The binder covers a mostly helical surface on an NTF2 domain-containing protein from rosids, together with neighbouring loops and strand residues. This surface mixes aliphatic and aromatic side chains with polar and charged ones. The binder is an 81-residue minibinder. All structures and effects on binding described here are computed by a model, and none is measured.

Target sequence: MAASIPEAPIPPPDVVGNAFVHQYYLILHQSPELVHRFYQDDSKLGRPEEGGIMSTTTTMHAINEKILSLGYGEFRAEITTVDSQESYDGGVLVLVTGYLTGNDNVRQKFTQSFFLAPQDKGYFVLNDVFRYVDDAKLQNGNLMLSIVLKVQPLLTRVRDG

Starting binder sequence: MLEEYLKKFTKEEAIEVLIFLFLEDDEASKKLIERIAKYYGIENVEEAIEEFEKSEEPKFSLLVELYEAILESKEFLKEQQ

This is the structural model for those sequences.
């Protein structure tokens, strides 16, 4: 029987997450044609579409086409926070907040969640969900009104009741 | 001690780290590119990166152990400035 090979210590989740975030956003800006190399064919890439619906793209090829269509090479990322947690089966959940700034210097706040799945000598991105965050105003409302408050005509129910 | 970690990986596996160092483009990264290229016998780093880009087989593996060794080596080089 072969003696078991000592395994390298599992890196802390914040070490994994910080290393990933540094590398991911560097590539996203400098060489967006390489970003799909972080994923695999069973990975899911989520991006918002018009109307706020989240699209999901899978396969490395389609993920590459989607990333290139979004023009990330014209943006630079300013990362504000990175939060990481050990997760299912040795994976690492990573939550990123920051800003994407284009050539017009307009800063757009974003949040992005990654699940990094372990593989033989490292990790790959299994899940990726991205959203722009509008902290200056609400959709269709002013100050604090939520869309939920406008879904049911409260006046109609009260008058009938 | 970087070379002790490099022996655990193939040239092809280490190309992802060369890409990251190449894009960072600071003096410590340039010195580490030279050391890594010398270790693997890579005469032209840009050419090796282009070969990586042309082949869809190589994927980024997030080699955290090697990345940590590189970060330690960068800190050492910066302390010697």
């Amino acid at each position: 029987m072969a003696a078991s090979i000592p395994e390298a210590p599992i890196p802390p989740p914040d070490v994994v997450g910080n290393a990933f975030v540094h590398q991911y956003y560097l590539i996203l800006h400098q060489s967006p044609e390489l970003v799909h190399r972080f994923y695999q064919d069973d990975s899911k890439l989520g991006r918002p579409e018009e109307g706020g619906i989240m699209s999901t793209t899978t396969t490395m090829h389609a993920i590459n086409e989607k990333i290139l269509s979004l023009g990330y090479g014209e943006f630079r990322a300013e990362i504000t926070t990175v939060d990481s947690q050990e997760s299912y089966d040795g994976g690492v959940l990573v939550l990123v907040t920051g800003y994407l700034t284009g050539n017009d210097n307009v800063r757009q706040k974003f949040t992005q969640s990654f699940f990094l799945a372990p593989q033989d000598k490292g990790y790959f991105v299994l899940n990726d969900v991205f959203r722009y965050v509008d902290d200056a105003k609400l959709q269709n409302g002013n100050l604090m009104l939520s869309i939920v408050l406008k879904v049911q005509p409260l006046l109609t129910r009260v008058r009938d009741g | 001690m970087l070379e002790e970690y490099l022996k655990k990986f193939t040239k092809e596996e280490a190309i992802e780290v060369l890409i990251f160092l190449f894009l960072e483009d600071d003096e410590a990264s340039k010195k580490l590119i030279e050391r890594i290229a010398k270790y693997y016998g890579i005469e032209n780093v840009e050419e090796a990166i282009e070969e990586f880009e042309k082949s869809e087989e190589p994927k980024f593996s997030l080699l955290v152990e090697l990345y940590e060794a590189i970060l330690e080596s960068k800190e050492f080089l910066k302390e010697q400035q």

Binder helix 2 lies against target His22, Gln23, Leu26 and Ile27, and the end of helix 4 meets target Leu34 and Arg37. The following loop forms backbone hydrogen bonds with target Arg37 and Tyr123, then leads into helix 5, which crosses target Val15, Val16 and Ala19. Each design is compared with its parent, the best sequence up to that point. Substituted residues always belong to the binder.

The first design has leucine in place of Glu53, a helix 4 residue that rests on target Leu34, makes a backbone hydrogen bond to target Arg37 and lies near the like charge of target Glu33. Predicted binding is about the same, and the parent is kept. Leucine retains the packing and hydrogen bond without the charge, but binder Phe52 loses its contacts with Arg37, so a gain and a loss may cancel.

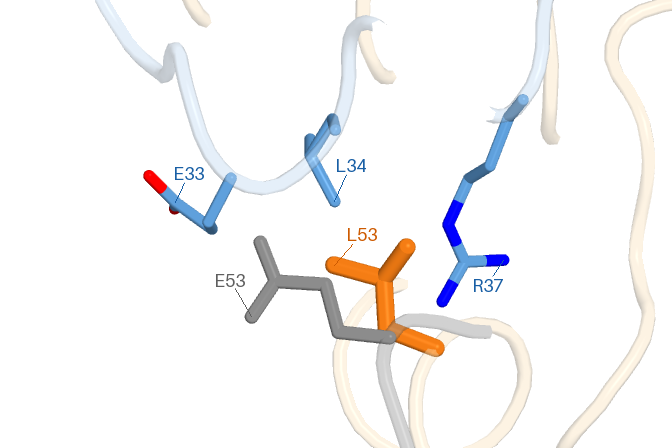
Leucine in place of Glu53 beside target Glu33, Leu34 and Arg37, with the old side chain gray, the new one orange and target residues blue. In every panel, a dashed line is a polar contact in that particular model; the description keeps to bonds found in a majority of the models.

Asparagine in place of Glu68 alters a helix 5 side chain that packs against target Val15. The model finds this design about as likely to bind, and the parent stays. The shorter asparagine only grazes target Val15 and Ala19, which suggests that the original packing contributes little.

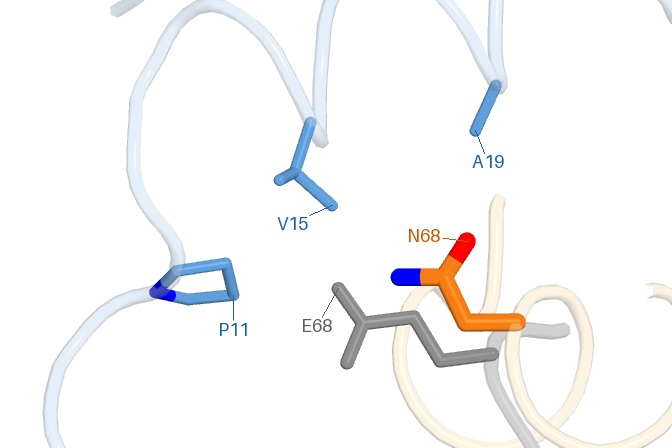
Asparagine in place of Glu68, with target Pro11, Val15 and Ala19.

In helix 2, arginine in place of Glu24 reverses the charge of a residue hydrogen-bonded to target His22. Predicted binding hardly moves, and the substitution is not adopted. Arginine merely brushes His22, while binder Val64 gains contact with target Ala19. The hydrogen bond appears dispensable in this setting.

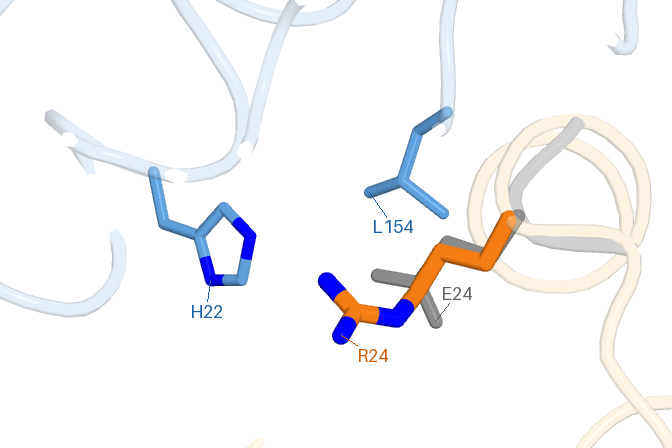
Arginine in place of Glu24 near target His22 and Leu154, with the old binder superimposed on the new pose.

Alanine in place of Leu62 shortens a loop side chain that lies against target Phe20 and Tyr123. The design is predicted to bind more weakly and is set aside. Alanine has no lasting contact with the target, probably because a methyl group cannot reach these aromatic rings and bury their surface.

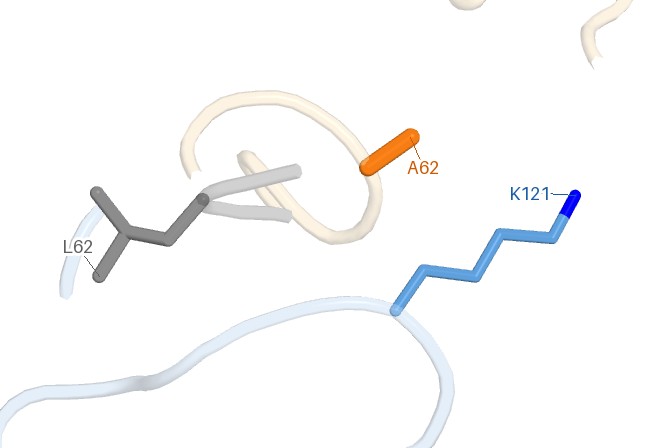
Alanine in place of Leu62 and target Lys121, with the old binder superimposed on the new pose.

The next design combines threonine in place of Phe52 with tryptophan in place of Val64. Phe52, in helix 4, packs on target Arg37 and bonds to it through the backbone, while Val64, in helix 5, touches target Pro11, Val16 and Tyr123. Predicted binding is essentially unchanged, so the parent remains. Tryptophan keeps valine's partners, but threonine scarcely reaches Arg37. Binder Glu53 loses its target contacts, and binder Pro58 now packs on Arg37. The pair seems to be accommodated by local rearrangement, though the individual effects cannot be separated.

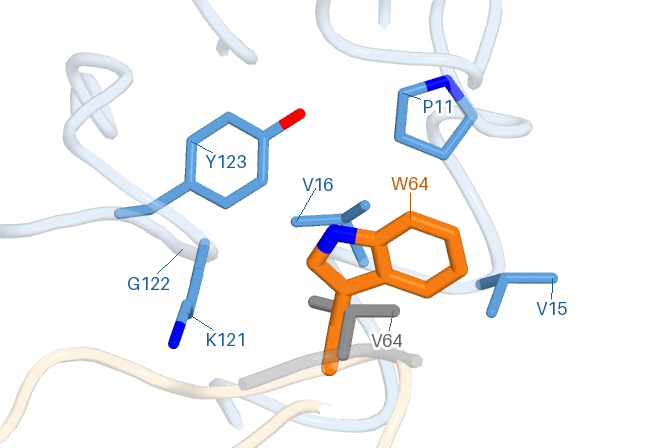
Tryptophan in place of Val64, with target Pro11, Val15, Val16, Lys121, Gly122 and Tyr123.

Valine in place of Leu62 revisits the loop position that contacts target Phe20 and Tyr123. This design is predicted to bind more tightly and becomes the parent. Valine keeps those partners and adds target Phe38, while the binder's own Phe20 gains contact with target Leu26. Taken with the alanine result, this suggests that the aromatic patch needs a hydrophobic side chain of some bulk, and that a compact branched one seats better than leucine.

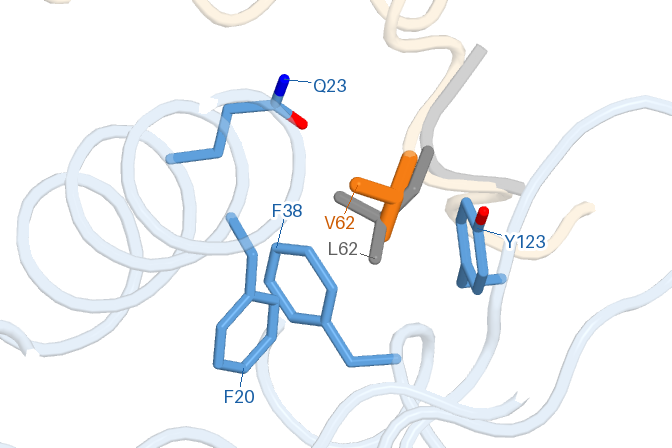
Valine in place of Leu62, with target Phe20, Gln23, Phe38 and Tyr123.

Proline in place of Ser61 changes the adjacent loop residue, whose backbone is hydrogen-bonded to the backbone of target Tyr123. Predicted binding is weaker, and serine is retained. The hydrogen bond survives, so the contacts do not explain the loss. Proline's ring restricts backbone geometry and may strain the loop.

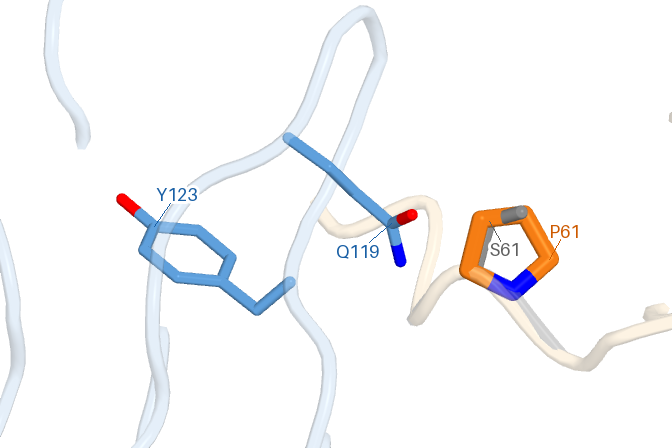
Proline in place of Ser61, with target Gln119 and Tyr123.

Isoleucine in place of Val64 adds a carbon to a side chain that, in this parent, touches target Pro11, Val16, Ala19 and Tyr123. By the model, the design is less likely to bind, and it is dropped. Isoleucine loses Ala19 but keeps the other partners. Size alone is an unlikely cause, since tryptophan is tolerated here in the earlier paired design. The precise shape may matter more.

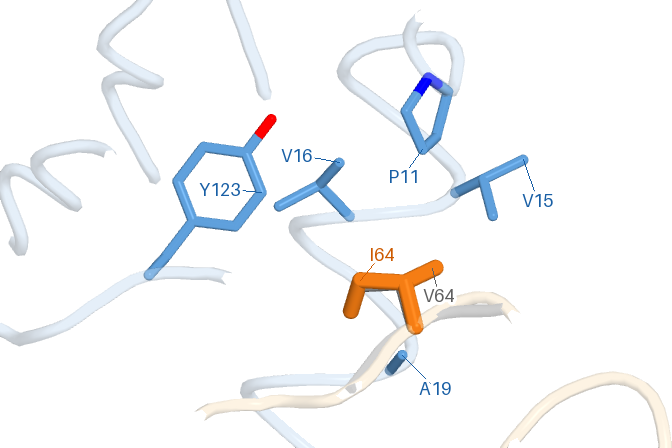
Isoleucine in place of Val64, with target Pro11, Val15, Val16, Ala19 and Tyr123.

Isoleucine in place of Leu63 moves the branch point of a loop side chain that rests on target Lys121. The design is predicted to bind worse, leaving the parent unchanged. Isoleucine still packs on Lys121, so the contacts offer no clear reason. Branching next to the backbone may suit this position poorly.

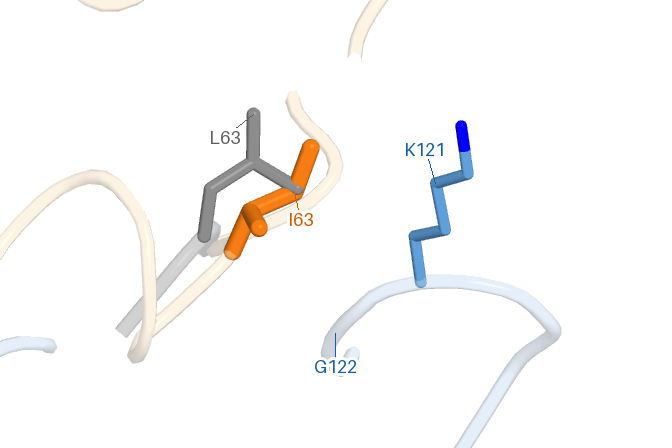
Isoleucine in place of Leu63, with target Lys121 and Gly122.

Glycine in place of Phe9 removes the side chain from an early loop residue that also packs on target Lys121. Predicted binding is much weaker, and phenylalanine stays. Glycine makes no persistent target contact, and binder Lys8 loses a backbone hydrogen bond to Lys121. The ring probably both covers the lysine's aliphatic stem and steadies the loop, whereas glycine leaves it flexible.

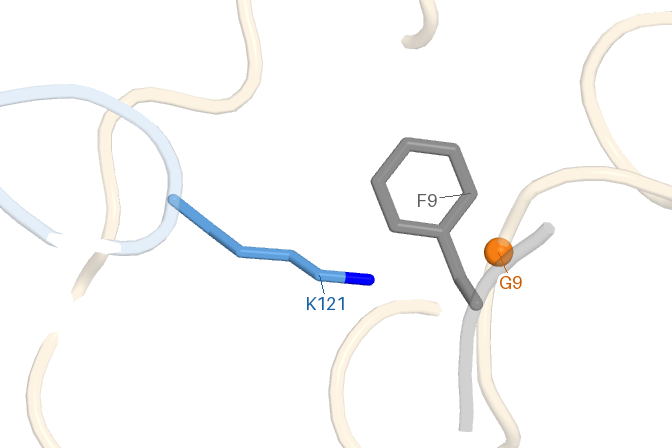
Glycine in place of Phe9, with target Lys121.

Isoleucine in place of Pro58 alters a loop residue with a backbone hydrogen bond to target Arg37. The model rates this design more likely to bind, and it becomes the parent, carrying Val62 and Ile58. The hydrogen bond persists, and the only new contact is a distant one, between binder Glu24 and target Leu26. The benefit may be indirect, with release of the proline constraint letting the binder settle differently.

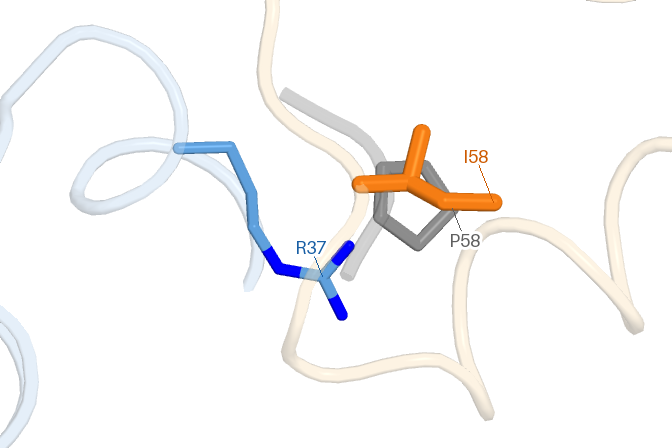
Isoleucine in place of Pro58, with target Arg37.

Lysine in place of Tyr5 is paired with glutamine in place of Leu71. Tyr5, in helix 1, has no regular target contact, and Leu71, in helix 5, only skims target His22. Predicted binding stays level, and neither substitution is taken up here. Neither new side chain engages the target, consistent with both positions being peripheral.

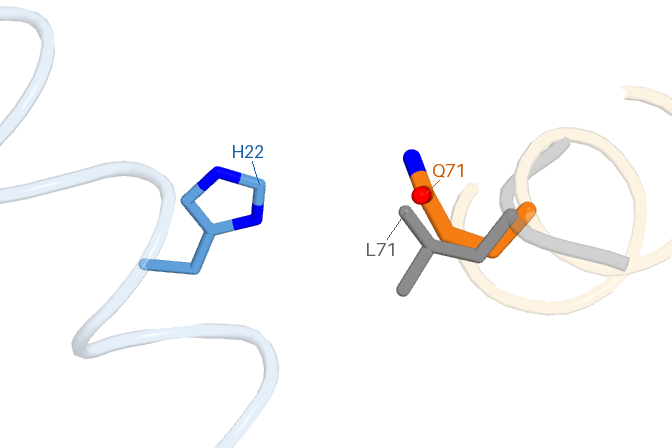
Glutamine in place of Leu71, with target His22.

Leucine in place of Glu53 now appears together with proline in place of Ser61. In the parent, Glu53 contacts target Leu34 and Arg37 close to target Glu33, and Ser61 bonds to the backbone of target Tyr123. The combination is predicted to bind more weakly and is discarded. Both backbone hydrogen bonds remain, and leucine packs on Leu34 and Arg37. Binder Phe52 loses its hydrogen bond to Arg37, however, and binder Glu13 is no longer close to target Asp120. The earlier proline result makes it a plausible contributor, but this design cannot apportion the loss.

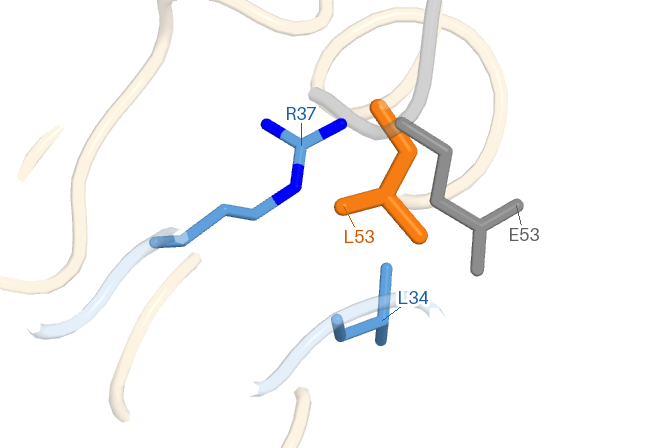
Leucine in place of Glu53 in the paired design, with target Leu34 and Arg37.

Another design has tyrosine in place of Glu13 and tryptophan in place of Glu68. Glu13, in helix 2, packs against target Lys121 and forms a salt bridge with it, despite the nearby negative charge of target Asp120. Glu68 rests on target Val15. The design is predicted to bind far worse, and the parent stands. The rings maintain packing on Lys121 and Val15, respectively, but the salt bridge disappears, as does the backbone hydrogen bond from binder Lys8 to Lys121. Losing these polar contacts is a likely cause, although the bulky tryptophan may share responsibility.

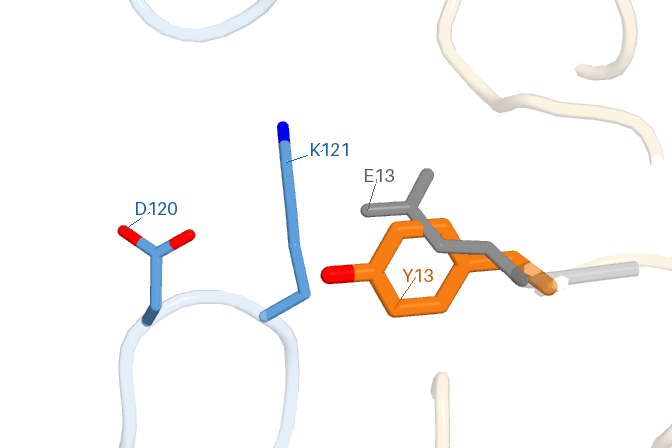
Tyrosine in place of Glu13, with target Asp120 and Lys121.

Leucine in place of Glu53 is then made alone in the current parent, where the glutamate still meets target Leu34 and Arg37 near target Glu33. Predicted binding is weaker, so glutamate is kept. The contacts shift as they do when proline accompanies this substitution, including loss of the hydrogen bond between binder Phe52 and Arg37. Leucine therefore carries a cost by itself here, although it is neutral in the starting design. That bond is lost in both settings, so the difference may instead reflect the altered loop nearby.

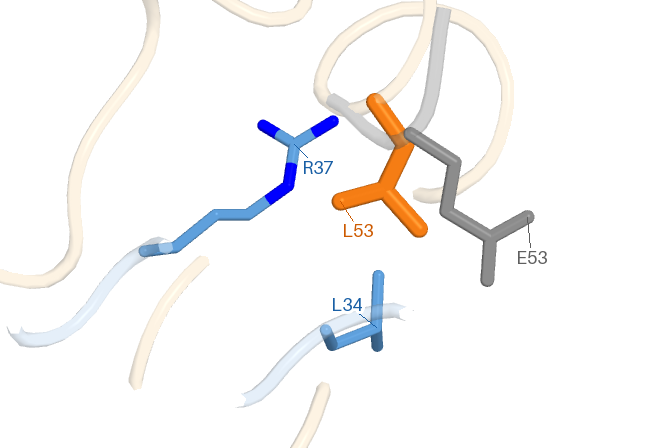
Leucine in place of Glu53 as a single substitution, with target Leu34 and Arg37.

Tyrosine in place of Phe9 is combined with glutamine in place of Leu71. Phe9 lies against target Lys121, and Leu71 makes only glancing contact with target His22. Predicted binding is stronger, and both substitutions are carried forward. Tyrosine preserves the packing on Lys121, while glutamine stays clear of the target. Glutamine's presence in an earlier neutral pair points tentatively to tyrosine, whose hydroxyl may suit the charged surroundings. Neither substitution is tested alone, however, and no new contact explains the gain.

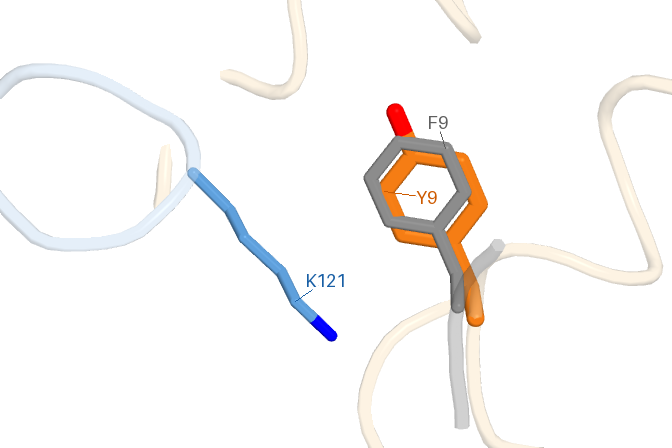
Tyrosine in place of Phe9, with target Lys121.

This design is the best overall, differing from the start by Tyr9, Ile58, Val62 and Gln71. It is predicted to bind far better than the starting binder, and the model is confident in its interface.

Final binder sequence: MLEEYLKKYTKEEAIEVLIFLFLEDDEASKKLIERIAKYYGIENVEEAIEEFEKSEEIKFSVLVELYEAIQESKEFLKEQQ

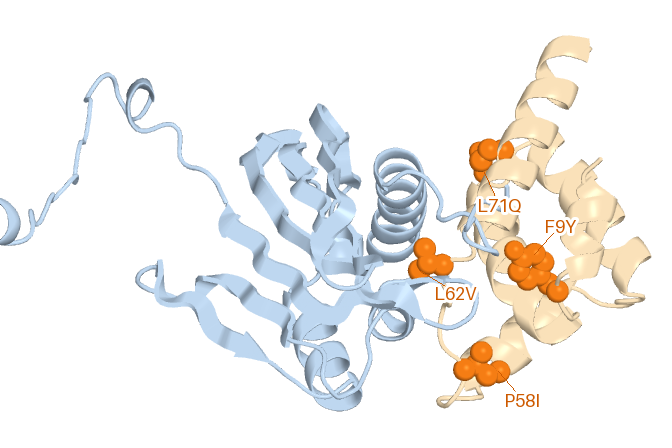
The final complex, with the target pale blue, the binder pale orange and side chains that differ from the start shown as orange spheres.

For this target, the predictions favor a binder loop that combines backbone hydrogen bonds to target Arg37 and Tyr123 with closely fitted hydrophobic side chains. Binder position 62 does best with valine against target Phe20, Phe38 and Tyr123. Isoleucine is preferred to proline at 58, serine to proline at 61, and valine to isoleucine at 64. Around target Lys121, the predictions favor an aromatic ring at binder position 9, leucine at 63 and, less certainly, a salt-bridging glutamate at 13. Binder Phe20, Leu23, Phe60 and Tyr67 cover the target's helices but are never varied, so their preferences are unknown.

Binder positions 5, 24 and 71 appear more permissive, and 68 accepts asparagine. The predictions disfavor stripping back the side chains at 9 or 62, isoleucine at 63, and large aromatics at 13 and 68 together. They also disfavor leucine at 53 in the improved binder, even though it removes an apparent repulsion from target Glu33.